Side-chain replacements in a minibinder against a bacterial Roadblock/LAMTOR2 domain-containing protein

Target sequence: MASLFAEFLAELVGGVSGAIGAIIQDWEGETVDHFGHLDEMELLINAAQWGLIWRMFRFQSSDGRLQAIREILIETTQQKILITTLFDDYYLVLLMKKNTNLAEAVNTISEVSVFIRREMGL

Starting binder sequence: MTTRELAEANGVPEEFYDLVEEAVEVAEEVVEEYGDELEGLIVIHQLAEDENGEAKGAVILFDEETGEFKLGFVDGSFDSLIAFLRELEN

The predicted pose of the binder on its target:
Amino acid sequence: MASLFAEFLAELVGGVSGAIGAIIQDWEGETVDHFGHLDEMELLINAAQWGLIWRMFRFQSSDGRLQAIREILIETTQQKILITTLFDDYYLVLLMKKNTNLAEAVNTISEVSVFIRREMGL
Amino acid sequence: MTTRELAEANGVPEEFYDLVEEAVEVAEEVVEEYGDELEGLIVIHQLAEDENGEAKGAVILFDEETGEFKLGFVDGSFDSLIAFLRELEN
């Protein structure tokens, strides 16, 4: 098996109209798994960039208050990026076209995250 | 207007004032680093789905045109968050 979570990530990307790719990262920003319509290098570069913002919110709080943040949505000139917590220090980055429906994305990522957490042994 | 005053004006419960202040501080750093690239930033704090499905979250919106942050609060089920997001999308 080349990938533990690729099936679920494919389900996420296929379930959100406009989704481009999805990446799971750990607390150090290392990629755990990915799936997408982008070149692998391009996916990893995007994940590194947007994952840094996520970690600014989640892990730089001096008293841990910001660990209550579950999701951020970043809208740029080129795309939308939805980042959500999976379990502990793992997080999921979803890259999307600008016209992607946010409610659909948040709902779908929530549903798929249940299965990903189960695969992690939770 | 301070972040706390904005939070009060937008119906954010006092129990979230410290969280919202800290989140806005980080968001300001993000805007400073990515300002020309960013069109919006939405931060949703803990959607605590307890056994009753309750969800609560503060929403921080960066308005690229004005360069100002706006605050909101979602209090209710996960469905309430979904409804809020649908309104943001027009």
């Amino acid at each position: 098996m080349a990938s533990l979570f690729a099936e679920f990530l494919a389900e996420l990307v296929g379930g959100v109209s406009g989704a481009i790719g999805a990446i799971i990262q750990d607390w150090e920003g290392e990629t755990v798994d990915h799936f997408g319509h982008l070149d692998e290098m391009e996916l990893l570069i995007n994940a590194a960039q947007w994952g840094l913002i996520w970690r600014m919110f989640r892990f730089q709080s001096s008293d841990g208050r910001l660990q209550a943040i579950r999701e951020i949505l970043i809208e740029t000139t080129q795309q939308k990026i939805l980042i959500t917590t999976l379990f502990d220090d793992y997080y999921l980055v979803l890259l999307m076209k600008k016209n992607t429906n946010l409610a659909e994305a948040v709902n779908t990522i929530s549903e798929v995250s249940v299965f990903i957490r189960r695969e992690m042994g939770l | 207007m301070t972040t706390r005053e904005l939070a009060e004006a937008n119906g954010v419960p006092e129990e979230f004032y410290d969280l919202v202040e800290e989140a806005v501080e980080v968001a300001e750093e993000v805007v400073e680093e990515y300002g020309d690239e960013l069109e919006g930033l939405i931060v949703i704090h803990q959607l605590a789905e307890d056994e009753n499905g309750e969800a609560k979250g503060a929403v921080i919106l960066f308005d690229e045109e004005t360069g100002e942050f706006k605050l909101g609060f979602v209090d209710g089920s996960f469905d309430s968050l979904i409804a809020f997001l649908r309104e943001l999308e027009n």

All structures and binding outcomes described here were predicted by computer, and none was measured.

1. Ile42→Asn in the binder's first strand produced looser predicted binding than the starting design. Asparagine kept the backbone hydrogen bond and contact with target Leu73, but binder Ile44 lost its backbone bond to target Arg70. A small polar side chain probably made a poorer partner for leucine.

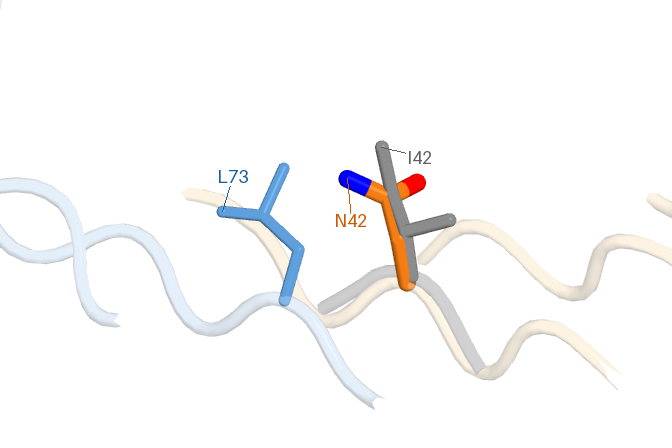
Ile42→Asn beside target Leu73, with the old side chain gray, the new one orange and target residues blue. These views use one predicted model apiece and draw its polar contacts as dashes; the description keeps to bonds found in a majority of the models.

2. For Glu29→Lys + Leu41→Tyr, the prediction was that binding went down. Helix position 29 remained marginal to the interface. On the strand, Tyr41 took over binder Gly40's backbone bond to target Glu75, suggesting that the pairing between the binder and target strands had slipped.

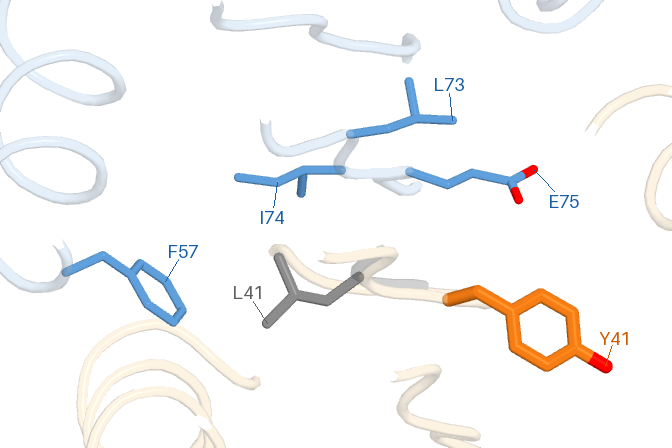
Leu41→Tyr with target Phe57, Leu73, Ile74 and Glu75.

3. With Leu41→Tyr + Val43→His, modelled binding weakened. Val43 had rested against target Phe57, Ile69 and Ile72, whereas histidine met Leu73 and Glu75. Binder Glu37 and Glu39 lost their backbone bonds to the target, so the strand again appeared out of register.

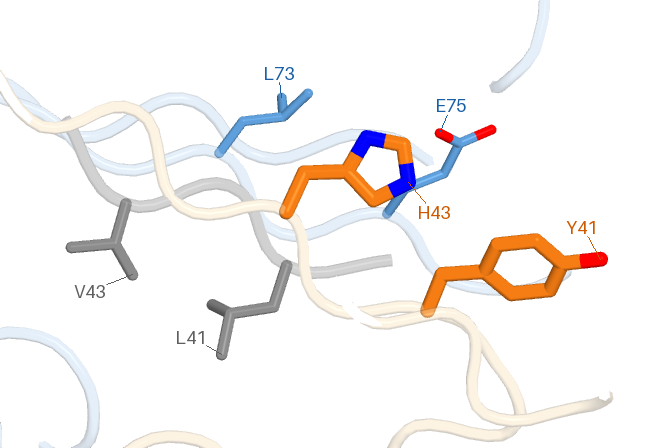
Leu41→Tyr + Val43→His near target Leu73 and Glu75, with the old binder laid onto the new pose.

4. Predicted binding after Val30→Leu was greatly reduced. Both side chains reached target Ile53, Met56 and Phe57 from the binder's second helix, so the contacts did not explain the loss. The space may have been too tight for leucine.

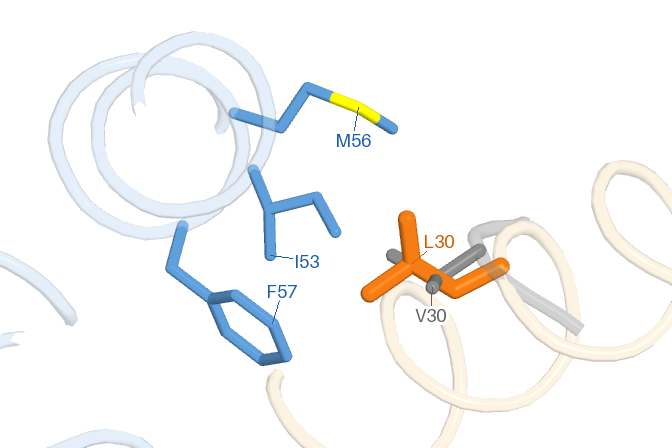
Val30→Leu with target Ile53, Met56 and Phe57.

5. The Glu33→Leu variant was expected to bind more strongly, and it became the working design. Glutamate had grazed target Met56, and leucine lightly touched both Met56 and Leu52. Removing a charge from the edge of this hydrophobic patch plausibly helped.

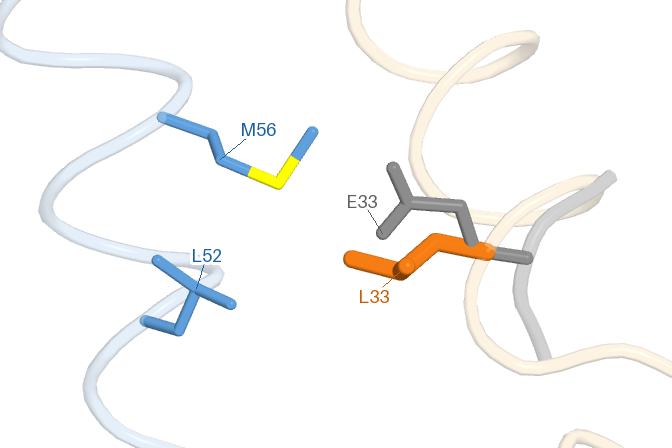
Glu33→Leu with target Leu52 and Met56.

6. Glu37→Thr + Glu39→Gln gave looser computed binding than the working design. In the binder's loop, threonine gave up glutamate's hydrogen bond to target Gln49, its contact with Trp50 and its backbone bond to Thr77. Gln39 exchanged a salt bridge to target Lys98 for a hydrogen bond, and binder Tyr34 also left Trp50.

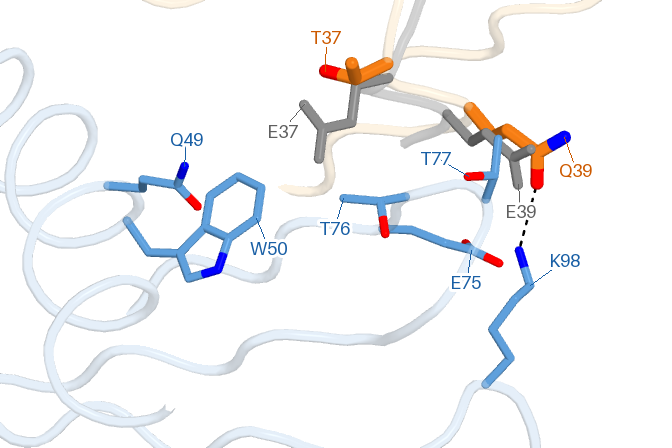
Glu37→Thr + Glu39→Gln with target Gln49, Trp50, Glu75, Thr77 and Lys98.

7. For Leu38→Ser + Leu81→Phe, predicted binding fell sharply, and the binder could not be placed reliably on the target. Loop residue Leu38 and third-helix residue Leu81 had made only glancing target contacts, so they may have mattered chiefly to the binder's own fold.

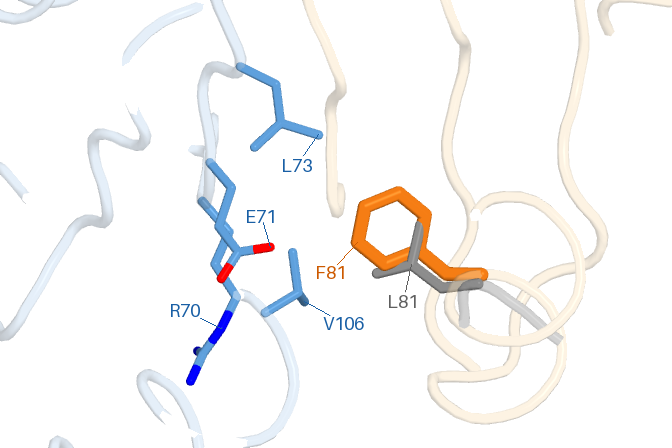
Leu81→Phe with target Arg70, Glu71, Leu73 and Val106.

8. With Glu39→Asp + Glu89→His, binding was predicted to weaken. Aspartate preserved the salt bridge to target Lys98. Near the binder's C-terminus, however, histidine lost glutamate's contact with target Asn101 and its hydrogen bond to the Leu102 backbone, a plausible but untested cause.

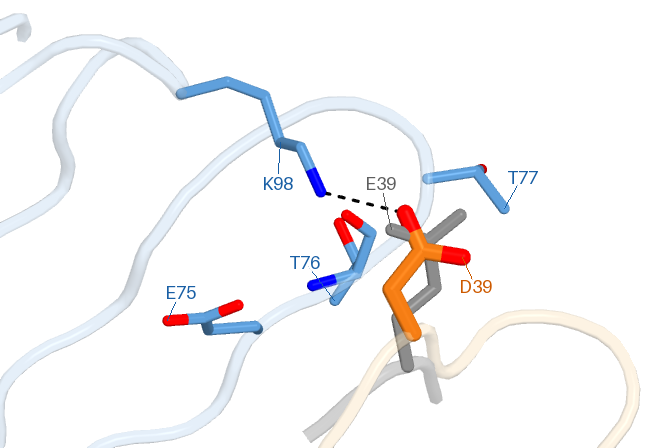
Glu39→Asp with target Glu75, Thr76, Thr77 and Lys98.

9. Modelled binding after Leu19→Glu + His45→Met was improved, and both replacements entered the working design. Helix residue Leu19 had leaned on target Arg65 and Leu66, while glutamate formed a salt bridge with Arg65. Strand residue Met45 lay more loosely against target Leu66 and Ile69 than histidine had, though its nonpolar character may have suited them. Their contributions could not be separated.

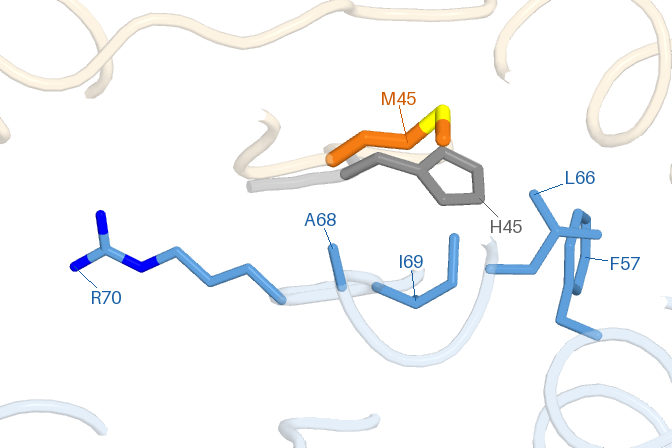
His45→Met with target Leu66, Ala68, Ile69 and Arg70.

10. The Gly40→Arg variant was expected to bind on par with the working design and was set aside. Arginine kept the strand's backbone bond to target Glu75 and added a salt bridge to it. Binder Glu37 lost its contacts with target Gln49 and Trp50, perhaps offsetting any gain.

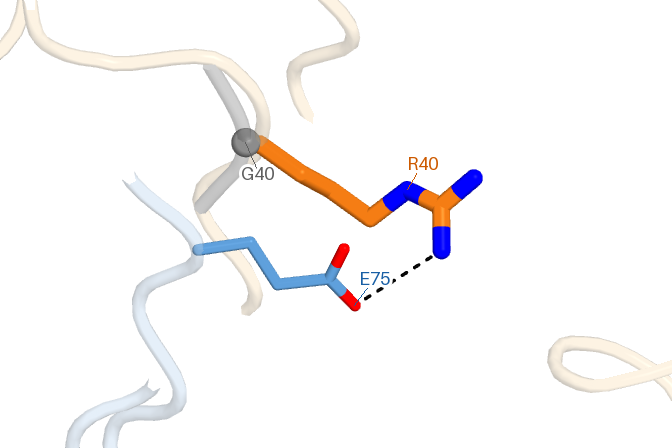
Gly40→Arg with target Glu75.

11. Glu39→Gln + Glu89→Asp produced equivalent predicted binding and was not retained. Gln39 hydrogen-bonded to target Lys98, while Asp89 maintained the bonds to Asn101 and the Leu102 backbone. The Lys98 salt bridge thus seemed dispensable, pointing to Thr37 as the likelier liability in variant 6.

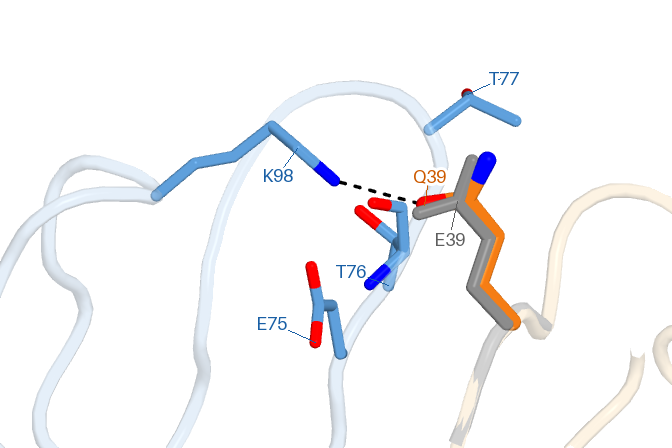
Glu39→Gln with target Glu75, Thr76, Thr77 and Lys98.

12. For Leu33→Met + Leu38→Arg, computed binding went down steeply. Methionine still met target Met56, and Arg38, like leucine, only brushed Ile74 and Glu75. Binder Tyr34 and Glu37 lost their hydrogen bonds to target Gln49. Together with variant 7, this hinted that Leu38 supported the loop, although it was never replaced alone.

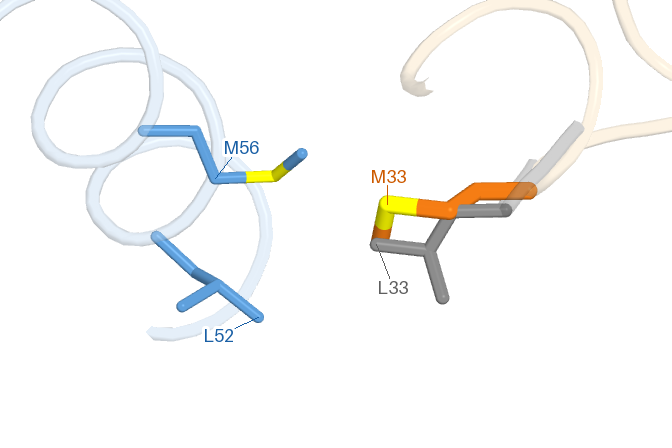
Leu33→Met with target Leu52 and Met56.

13. With Glu19→Gln + Ile82→Val, predicted binding held steady, and the working design stood. Glutamine dropped the salt bridge to target Arg65, and the shorter valine in the third helix drew back from Val106 and Asn107. That salt bridge was therefore unlikely to explain the gain in variant 9 by itself.

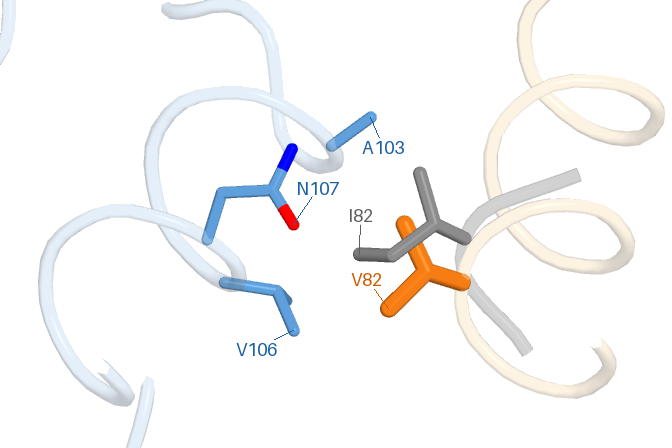
Ile82→Val with target Ala103, Val106 and Asn107.

14. Modelled binding after Val26→Arg was essentially unchanged, and valine stayed. Arginine preserved the helix's contacts with target Met56, Phe57 and Gln60, reached Leu66, and hydrogen-bonded to the target backbone. Binder Tyr34 meanwhile lost its hold on target Gln49 and Trp50, which may have cancelled the benefit.

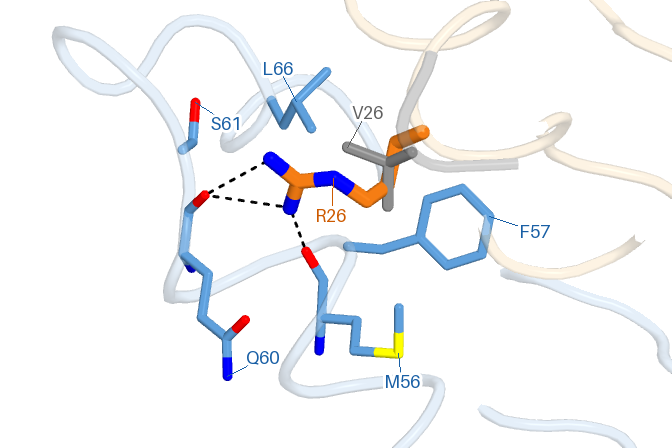
Val26→Arg with target Met56, Phe57, Gln60 and Leu66.

15. The Val26→Met + Leu41→Trp variant was expected to bind far more weakly. Methionine extended valine's contacts to target Ser61 and Leu66. Tryptophan engaged target Leu73, Glu75 and Leu102 far more than leucine had, but binder Ile44 lost its backbone bond to Arg70. Since position 26 had accepted arginine, strand distortion by Trp41 was the likelier cause.

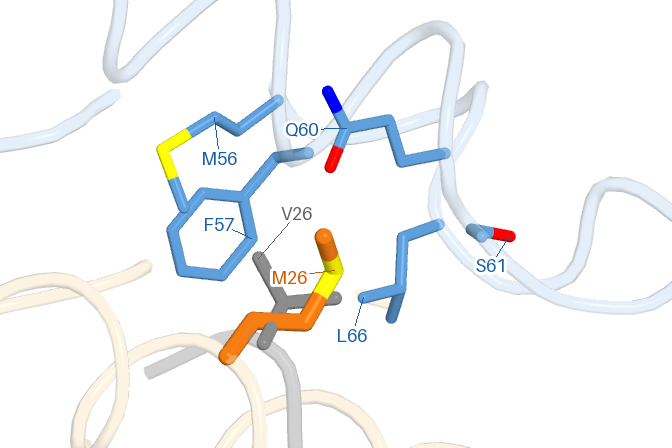
Val26→Met with target Met56, Phe57, Gln60, Ser61 and Leu66.

16. Ile42→Tyr + Phe78→Arg produced looser predicted binding. Tyrosine retained target Leu73 and reached Glu75. In the third helix, arginine gained a salt bridge to target Glu71 but gave up phenylalanine's contacts with Arg70 and Asn107, possibly a poor exchange for a broad aromatic surface.

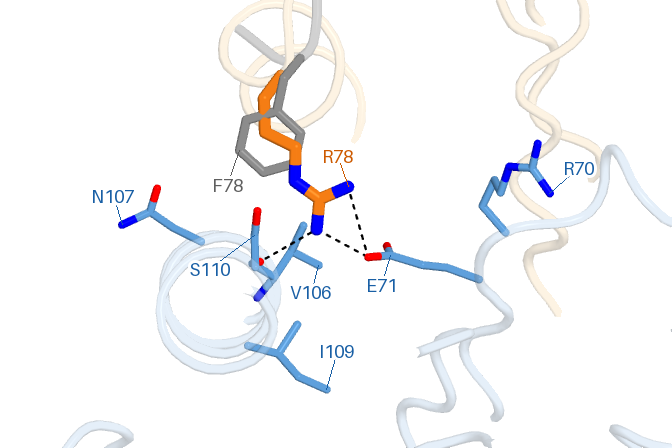
Phe78→Arg with target Arg70, Glu71, Val106, Asn107 and Ser110.

17. For Gln46→Leu + Gly57→Tyr, predicted binding rose markedly, and both were carried forward. Leu46 kept the backbone bond to target Ala68 and added contact with Arg70. In the binder's second strand, Tyr57 just reached Arg70, where glycine had made no stable contact. The pair may have sheltered the arginine's aliphatic stem or stiffened the binder's sheet, but neither was tested alone.

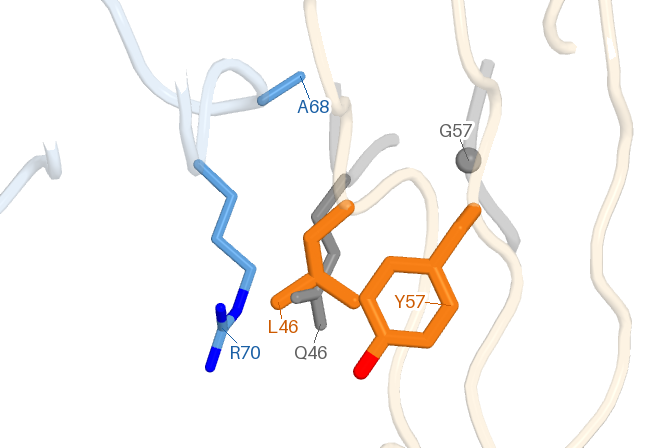
Gln46→Leu + Gly57→Tyr with target Ala68 and Arg70.

18. With Asp36→Gly + Ile42→Tyr, computed binding stayed level, and neither was kept. The loop lost only a faint contact with target Thr77, and tyrosine again spanned Leu73 and Glu75. Its apparent tolerance here implicated Arg78 in the loss seen in variant 16.

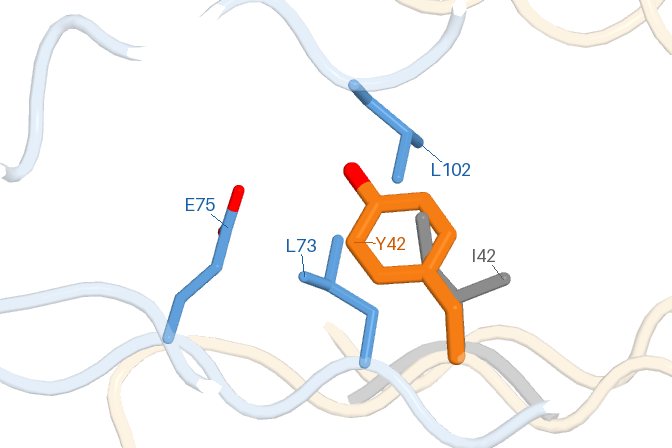
Ile42→Tyr with target Leu73, Glu75 and Leu102.

19. Predicted binding after Glu22→Tyr + Arg86→Gln was about the same, so the working design stood. Tyrosine lost glutamate's hydrogen bond to target Ser62 and only skimmed Leu66, while glutamine touched Ala103 as arginine had. Neither helix position seemed to need its charge.

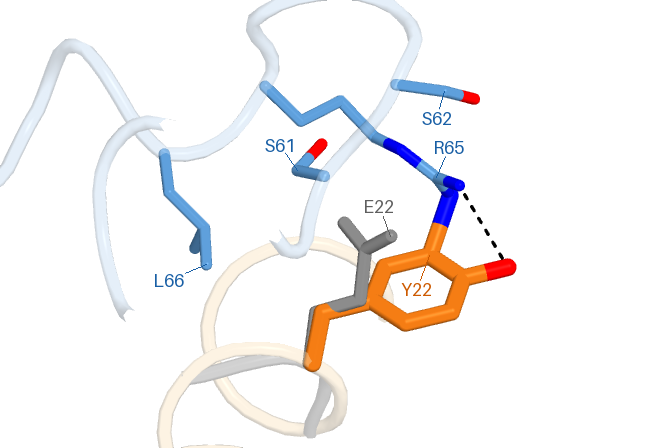
Glu22→Tyr with target Ser61, Ser62, Arg65 and Leu66.

The best design overall was variant 17, which combined Leu19→Glu + Glu33→Leu + His45→Met + Gln46→Leu + Gly57→Tyr. Its interface was modelled with confidence, and it was predicted to bind far better than the starting design.

Final binder sequence: MTTRELAEANGVPEEFYDEVEEAVEVAEEVVELYGDELEGLIVIMLLAEDENGEAKYAVILFDEETGEFKLGFVDGSFDSLIAFLRELEN

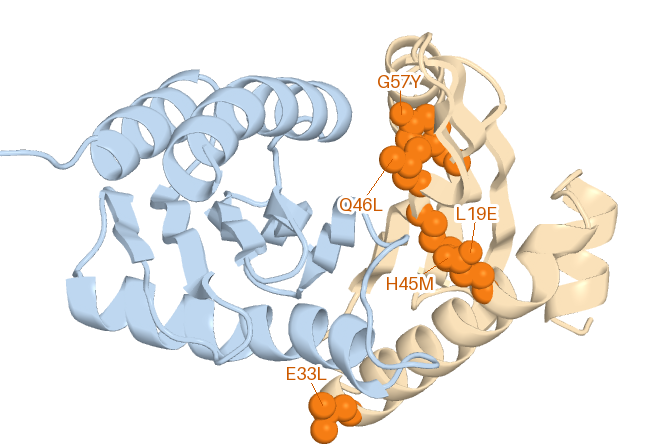
The whole final complex, with the target pale blue, the binder pale orange and side chains that differ from the start as orange spheres.

The predictions favored a binder whose residues 37 to 46 paired, backbone to backbone, with the target stretch from Thr77 to Ala68. Along that stretch they favored isoleucine or tyrosine at binder position 42 beside target Leu73, valine at 43 against Phe57 and Ile69, and Leu46 with Tyr57 beside Arg70. Met45 helped in combination with Glu19, and position 39 accepted glutamate or glutamine near target Lys98.

The binder's helices carried the rest of the interface. Against target Ile53, Met56 and Phe57, the predictions favored compact valine at 30 and nonpolar leucine at 33, with more freedom at 26 and with Tyr34 reaching Trp50. Along the target helix from Leu102 to Ser110, they favored Phe78, aliphatic side chains at 82 and 85, and a carboxylate at 89 to cap the helix's start.

The clearest things to avoid were leucine at binder position 30 and asparagine at 42. On the evidence of paired replacements only, the predictions also disfavored large aromatics at 41, polar residues at 38, threonine at 37, arginine at 78 and histidine at 89. Added salt bridges were no dependable route to better predicted binding, and the gains came with new nonpolar side chains at the margins of an intact strand pairing.